Scientist: The starting design is a nanobody against a MoaD/ThiS family protein.

Target: MSNVSVKVLLFATFRKKYGSKELTIECDGTLKGLIESASRILGGEFYSDVYNSERGMVRDDLIFTVNGRNIKDLKGDIELKDGDVVAIFPPLAGGINSSKLIEV

Nanobody: QVQLVESGGGLVQAGGSLRLSCAASGRTSNIILMGWFRQAPGKERDIVAAIFTFDDKTYYADSVKGRFTISRDNAKNTVYLQMNSLKPEDTAVYYCNAIVWDPEHRAFYDSWGQGTQVTVSS

This is the structural model for those sequences.
């Protein structure tokens, strides 16, 4: 196992809640490992915001992309590599209340 | 790179309707999200509506929900904002925005149109 360095971009309400739009995370290359490592920096609430531990997967009500591709469109096990860019958009069903929530 | 050009703004009486268009050109296959923002004088730019290219899921600001509709054409290079039941409070410059993946730089960037003025008279 080798750790990889992954850039994590937060959008929408996650930016406001966590006070950051970008993080660089060292992780084991799994989605769960990335989210766990990010949670150690952002706080444990981040884990439950993004990961469904009962189903062992990223929550299906948000948009989660790897290098511009939605993970729902990727087949098989997802392996993150050094320099990958992950972008996370929280659930946006319903209204959108701030222009800063989706801007890069 | 992606370029965005808005059209359709103008002057309309309260209760009236306008339809804004935003034509995208360039590397449009890399667009993941398109949206409309607006900025009234002395105020911050606010989101109005957004649409994801992945699944055409749409999102609206509470202040426009039920009155405005965002949509894409069949070619998916143009987005529209149908604005009905317009109020003086909707007066603003409306900007089209796209969030675009740049695979060469492994980064997202915003592309913005020039803006189109919407003025709603009472």
């Amino acid at each position: 196992m080798s750790n990889v360095s992954v850039k994590v971009l937060l959008f929408a309400t996650f930016r406001k809640k966590y006070g950051s739009k970008e993080l660089t995370i060292e992780c084991d290359g799994t989605l769960k490992g990335l989210i766990e490592s990010a949670s150690r920096i952002l706080g444990g609430e981040f884990y439950s915001d993004v990961y469904n531990s009962e189903r062992g997967m990223v929550r299906d009500d948000l948009i989660f992309t790897v290098n511009g591709r939605n993970i729902k469109d990727l087949k098989g096990d997802i392996e993150l590599k050094d320099g990958d860019v992950v972008a996370i958009f929280p659930p946006l069903a319903g209204g959108i209340n701030s222009s800063k929530l989706i801007e890069v | 790179q992606v370029q965005l050009v808005e059209s359709g703004g103008g002057l309309v009486q309260a209760g009236g309707s306008l339809r804004l268009s935003c034509a995208a050109s360039g590397r449009t296959s890399n667009i993941i999200l398109m949206g409309w923002f607006r900025q009234a004088p002395g105020k911050e730019r606010d989101i109005v509506a957004a649409i994801f290219t992945f699944d055409d899921k749409t999102y609206y600001a509470d202040s426009v929900k039920g009155r405005f509709t965002i949509s894409r054409d069949n070619a998916k290079n143009t987005v529209y904002l149908q604005m009905n039941s317009l109020k003086p409070e909707d007066t603003a410059v409306y900007y089209c925005n796209a969030i675009v993946w740049d695979p060469e730089h492994r980064a997202f960037y915003d592309s913005w149109g020039q803006g189109t003025q919407v003025t709603v008279s009472s």

How does it sit?

Colleague: The structures and binding effects are all predictions and may be mistaken. Numbering runs sequentially along each chain, without an antibody scheme. The nanobody's CDR3 lies across target strand residues Leu9, Val85 and Ala87 and reaches Ile102 and Val104. CDR1 and CDR2 cover the area around target Ile63, Phe89 and Leu92, while the framework meets Ile96 and Ile102.

Scientist: What does F108S do? The binder's Phe108, in CDR3, rests against target Leu9, Ala87 and Val104.

Colleague: Predicted affinity is much lower, and no reliable binding pose emerges. Serine is probably too small and polar to cover that hydrophobic patch.

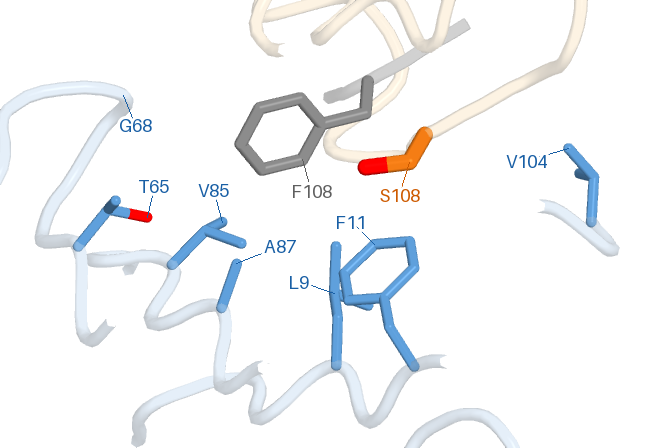
F108S near target Leu9, Ala87 and Val104, with the old side chain gray, the new one orange and target residues blue. Throughout, dashed lines are the polar contacts of just the one model drawn; the description keeps to bonds found in a majority of the models.

Scientist: And F52I+W101H? In CDR2, Phe52 contacts target Ile63, Phe89 and Leu92. In CDR3, Trp101 hydrogen-bonds to the backbone of target Asn67 and lies against Gly68 and Val85.

Colleague: The pair is expected to reduce affinity sharply, leaving the pose uncertain. Histidine offers less surface than tryptophan, but either mutation could be responsible.

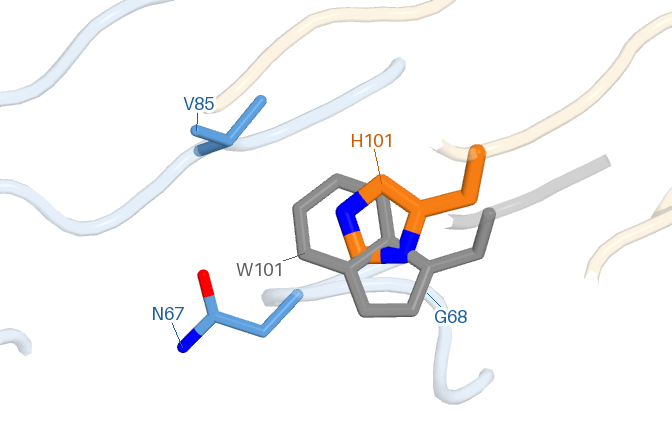
W101H beside target Asn67, Gly68 and Val85.

Scientist: How about F108I, replacing the ring that meets target Leu9, Ala87 and Val104?

Colleague: Predicted affinity is lower, with no dependable pose. Hydrophobicity alone seems insufficient, since a branched chain may not cover what a flat ring does.

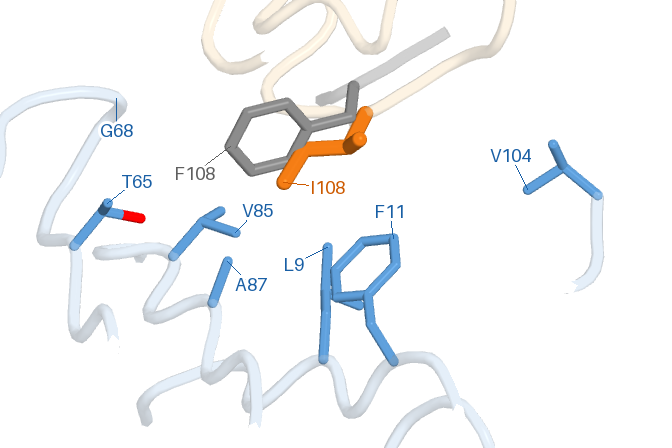
F108I near target Leu9, Ala87 and Val104.

Scientist: What about I99V+R106N in CDR3? Ile99 touches target Ile102 and Val104, while Arg106 forms a salt bridge with target Asp84 and a hydrogen bond to the Gly83 backbone.

Colleague: Together they are expected to reduce affinity greatly, and the complex has no clear arrangement. Asparagine lacks arginine's reach and charge, and valine trims a hydrophobic contact, but their effects can't be separated.

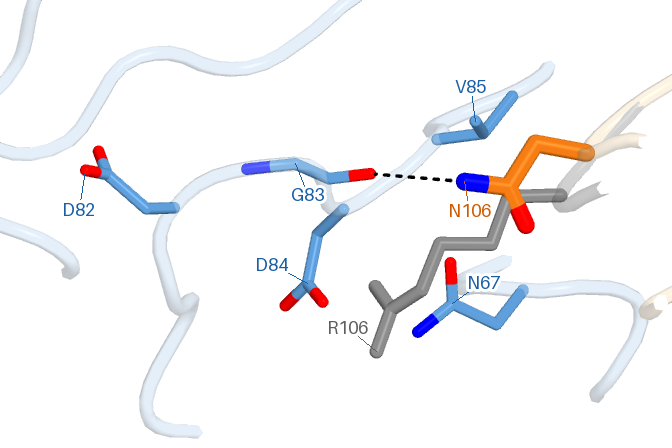
R106N near target Gly83, Asp84 and Val85.

Scientist: Take F108Y, again at the patch formed by target Leu9, Ala87 and Val104.

Colleague: That is expected to reduce affinity, and the pose is unresolved. The ring remains, so the added hydroxyl may crowd the site or be buried without a partner.

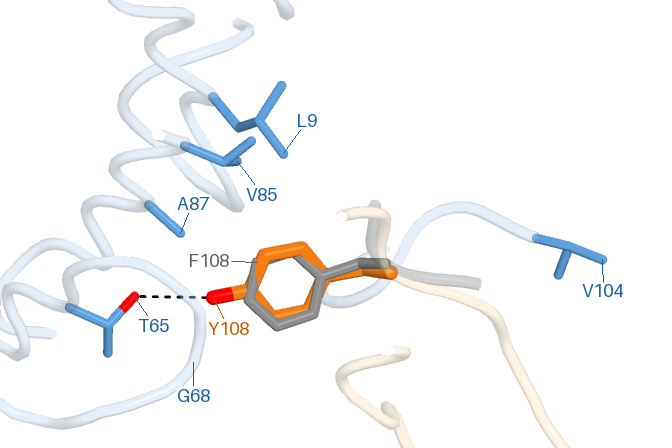
F108Y near target Leu9, Ala87 and Val104.

Scientist: And A50F+W101S? Ala50, in CDR2, only grazes target Ile96, while Trp101 engages target Asn67, Gly68 and Val85.

Colleague: Predicted affinity is far lower, without a trustworthy pose. Serine gives up the broad indole ring, and phenylalanine may not fit at 50. Either could account for it.

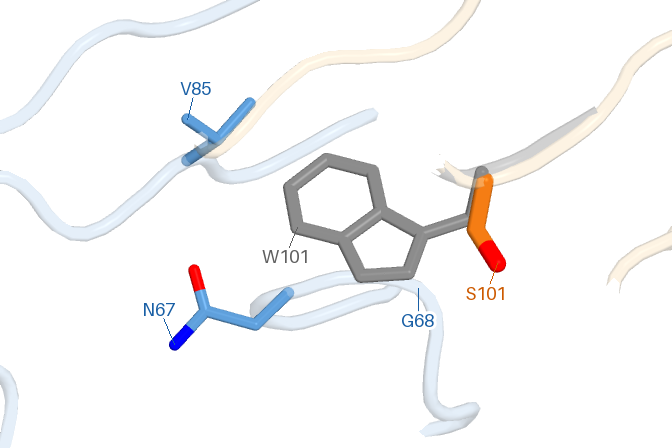
W101S laid onto the earlier design's pose, near target Asn67, Gly68 and Val85.

Scientist: What happens with F52N+D56G in CDR2? Phe52 sits against target Ile63, Phe89 and Leu92, and Asp56 has no consistent contact.

Colleague: Predicted affinity is much higher, making this the best design so far, and both mutations carry forward. Asn52 touches only Ile63, and Gly56 makes no lasting contact. The binder's Phe54 moves from target Ile63 and Thr65 to Lys72 and Asp73, and its Ile99 gains target Phe89. A smaller side chain and a flexible glycine may let the loop settle differently, though neither can be credited alone.

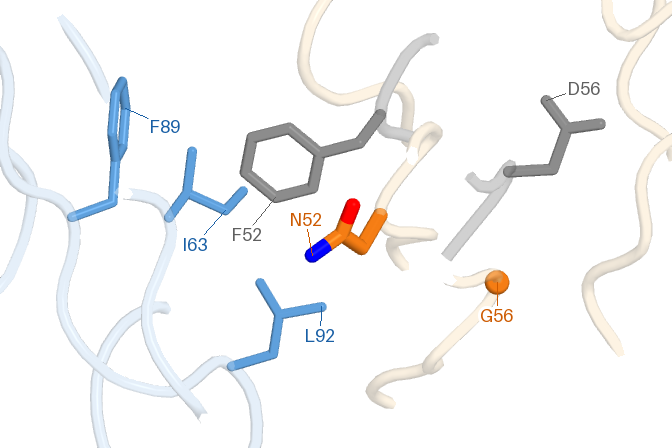
F52N+D56G with target Ile63, Phe89 and Leu92.

Scientist: On that background, what does F108H do? Phe108 now contacts target Leu9, Phe11 and Ala87.

Colleague: It is expected to reduce affinity. His108 keeps Leu9 and Phe11 but loses Ala87, suggesting that a smaller, more polar ring fills the patch less well.

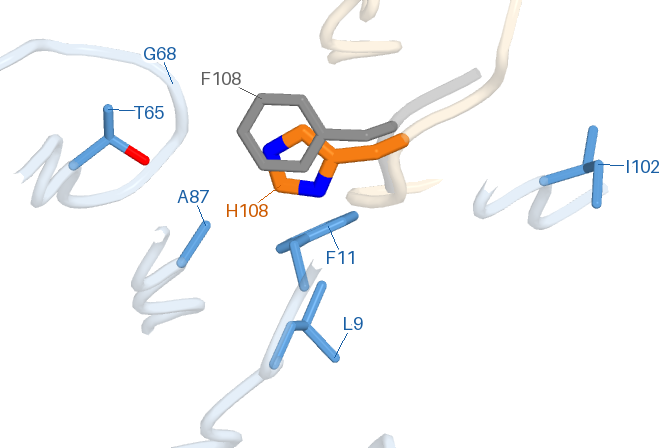
F108H near target Leu9, Phe11 and Ala87.

Scientist: And K57R in CDR2? Lys57 only brushes target Asp60, Asp61 and Leu92.

Colleague: This is expected to enhance affinity, and it joins the best design so far. Arg57 forms a salt bridge with Asp60, hydrogen-bonds to its backbone and rests against Asp61. The guanidinium group's reach and multiple donors probably suit this acidic loop, despite the positive charge of target Lys72 nearby.

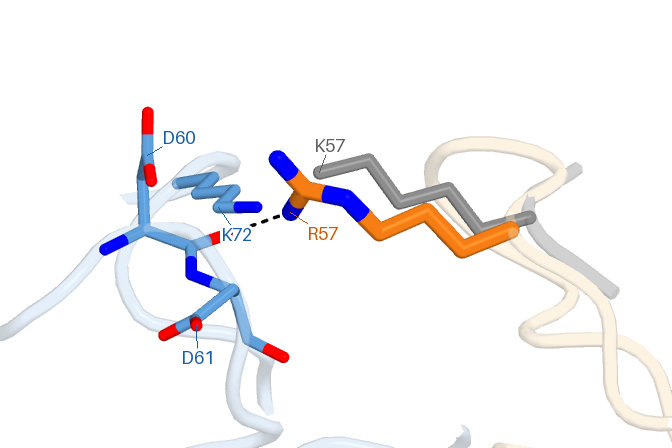
K57R beside target Asp60, Asp61 and Lys72.

Scientist: How does I51F+I99Y fare? Ile51, in CDR2, skims target Leu92, and Ile99 contacts target Phe89, Ile102 and Val104.

Colleague: Predicted affinity is substantially lower. Phe51 has no stable contact, and Tyr99 trades Phe89 and Val104 for Phe11. The binder also loses contact between Ile47 and target Ser98, Asp55's salt bridge to target Lys72, and Arg57's backbone hydrogen bond. Extra bulk at either position may displace the loops.

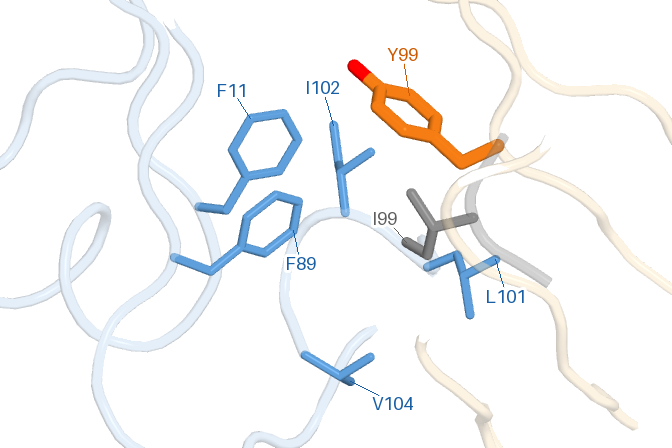
I99Y among target Phe11, Phe89, Ile102 and Val104.

Scientist: What about I99T+D110W in CDR3? Ile99 has those same three partners, and Asp110 currently just lies against target Ile102.

Colleague: Predicted affinity is essentially unchanged, so neither is kept. Thr99 retains only Phe89, and Trp110 still meets Ile102. The binder's Phe108 swaps target Leu9 for Phe89, and its Ile47 leaves target Ser98. Gains and losses may cancel, or both mutations may matter little.

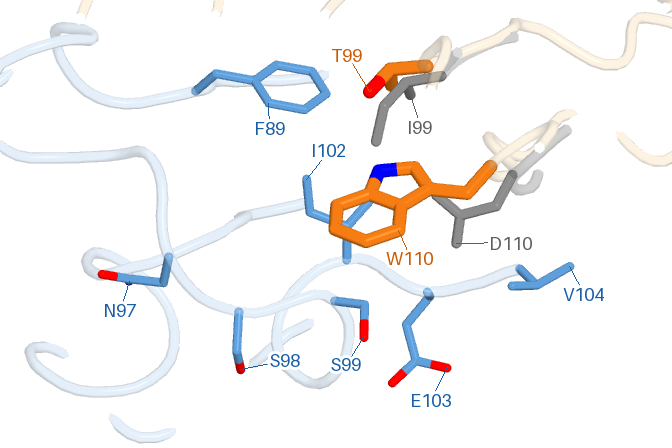
I99T+D110W near target Phe89, Ile102 and Val104.

Scientist: And Y59L? Tyr59, in CDR2, leans on target Leu92 and Ile96.

Colleague: Predicted affinity is lower. Leu59 touches the same two residues, so the contacts don't explain it. An aromatic ring may simply cover them better.

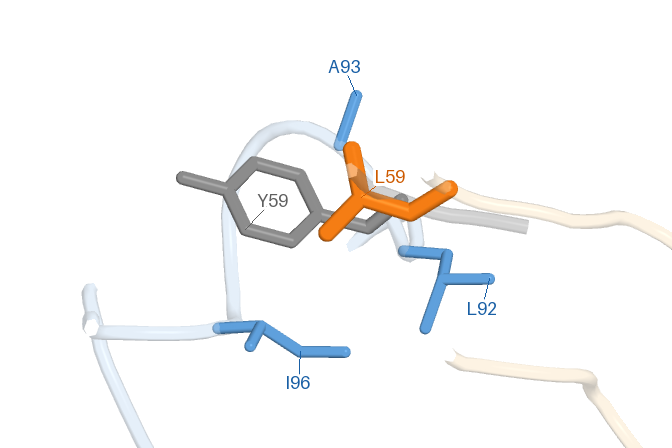
Y59L near target Leu92, Ala93 and Ile96.

Scientist: Consider F108E, where Phe108 is in contact with target Leu9, Phe11, Ala87 and Val104.

Colleague: It is expected to reduce affinity severely, and no convincing pose remains. Burying a carboxylate among nonpolar side chains is probably costly.

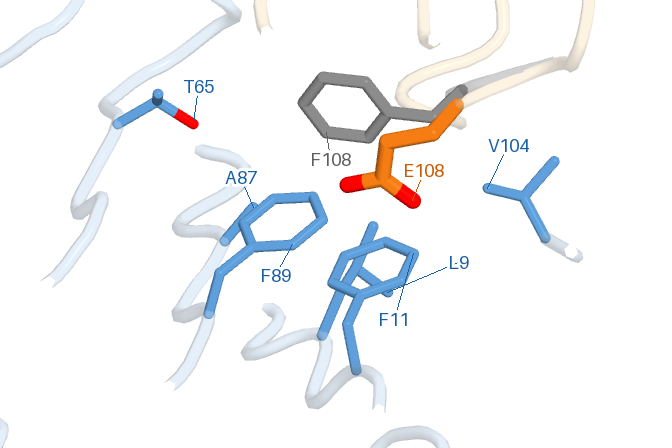
F108E laid onto the earlier design's pose, near target Leu9, Phe11, Ala87 and Val104.

Scientist: What does I32L do in CDR1, where Ile32 touches target Phe89?

Colleague: Predicted affinity is lower. Leu32 adds target Ile63 and Thr65, but the binder's Ile47, Arg57 and Phe108 lose target Ser98, Asp61 and Leu9, respectively. The different branching may shift the nanobody, so a local gain costs contacts elsewhere.

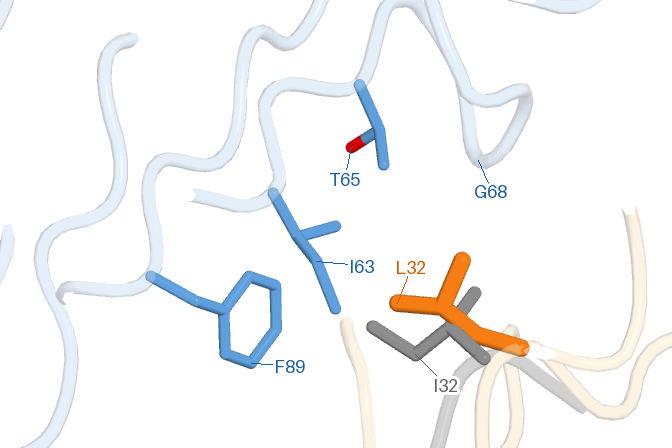
I32L near target Ile63, Thr65 and Phe89.

Scientist: And A50S? Ala50 makes only glancing contact with target Leu92 and Ile96.

Colleague: The mutation is expected to reduce affinity greatly. Ser50 still grazes Leu92 but not Ile96, which hardly explains so large an effect. Perhaps a hydroxyl is poorly tolerated in a tight, nonpolar space.

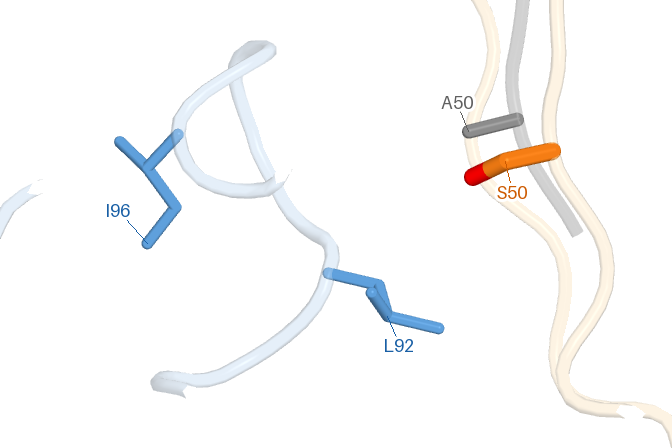
A50S near target Leu92 and Ile96.

Scientist: How about L33F in CDR1? Leu33 now nestles among target Ile63, Leu92 and Leu101.

Colleague: Predicted affinity is far lower. Phe33 keeps Ile63 and Leu101 but loses Leu92. The rigid ring is probably the wrong shape for this aliphatic cluster.

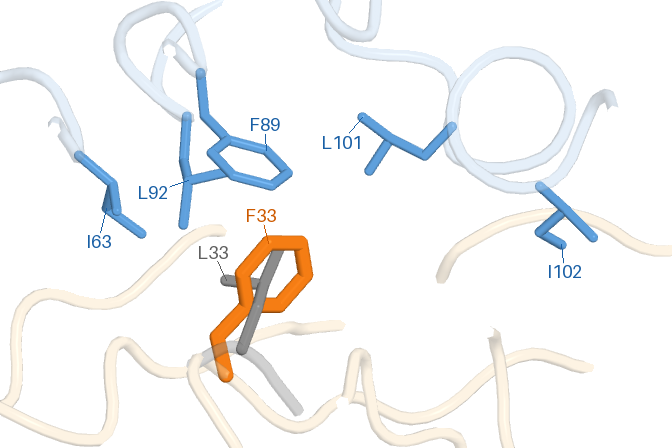
L33F among target Ile63, Leu92 and Leu101.

Scientist: What about D110N, with Asp110 lying against target Ile102?

Colleague: Predicted affinity is higher, so it is carried into the best design so far. Asn110 keeps that contact and adds a hydrogen bond to the Ile102 backbone. An amide can donate a hydrogen bond where a carboxylate cannot, and removing charge beside a hydrophobic residue may also help.

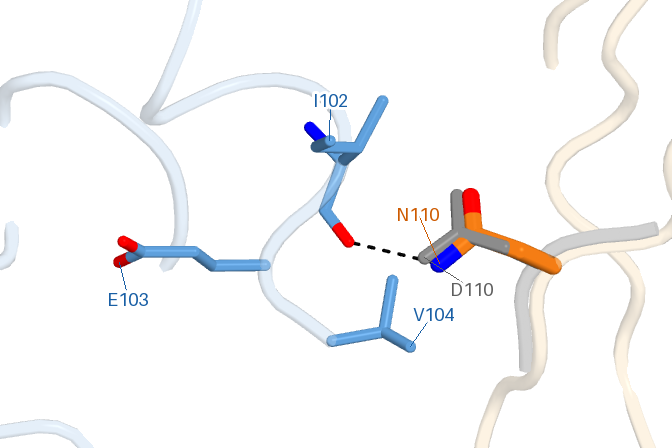
D110N beside target Ile102, Glu103 and Val104.

Scientist: And R57Y? Arg57 has the salt bridge and backbone hydrogen bond with target Asp60, and touches Asp61.

Colleague: That is expected to reduce affinity. Tyr57 lies against target Leu92 and Ala93 instead, which apparently doesn't make up for leaving the acidic loop.

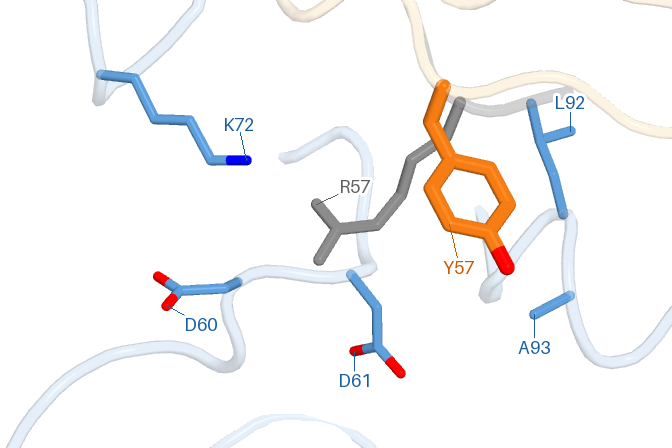
R57Y near target Asp60, Asp61, Leu92 and Ala93.

Scientist: Which design is best overall?

Colleague: The one carrying F52N+D56G+K57R+D110N. Its predicted affinity is much higher than the starting design's, and its interface is modelled with confidence.

Final sequence: QVQLVESGGGLVQAGGSLRLSCAASGRTSNIILMGWFRQAPGKERDIVAAINTFDGRTYYADSVKGRFTISRDNAKNTVYLQMNSLKPEDTAVYYCNAIVWDPEHRAFYNSWGQGTQVTVSS

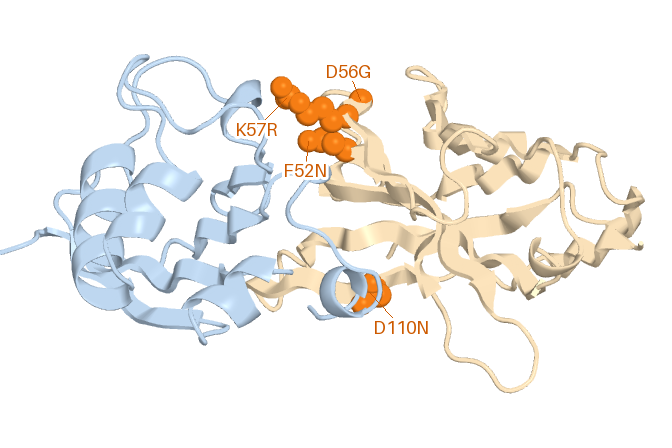
The whole final complex, with the target pale blue, the binder pale orange and side chains that differ from the start as orange spheres.

Scientist: So what does this target want from a binder?

Colleague: The predictions favor closely fitted hydrophobic side chains with a few well-placed polar ones. Phe108 outperforms every replacement tried against target Leu9, Phe11, Ala87 and Val104. Leu33 suits target Ile63, Leu92 and Leu101, Ile32 suits Phe89, and Tyr59 suits Leu92 and Ile96. Among polar groups, they favor arginine at binder position 57 for target Asp60, and a neutral amide at 110 for the Ile102 backbone.

They also favor Asn52 with Gly56 as a pair, with the binder's Phe54 and Asp55 meeting target Lys72. Trp101 and Arg106, near target Asn67 and Val85, look worth keeping, although each is only changed alongside another mutation. The things to avoid are polar or charged groups at binder position 108, a hydroxyl at 50, a bulky ring at 33, and swaps that gain a local contact while loosening the rest of the interface.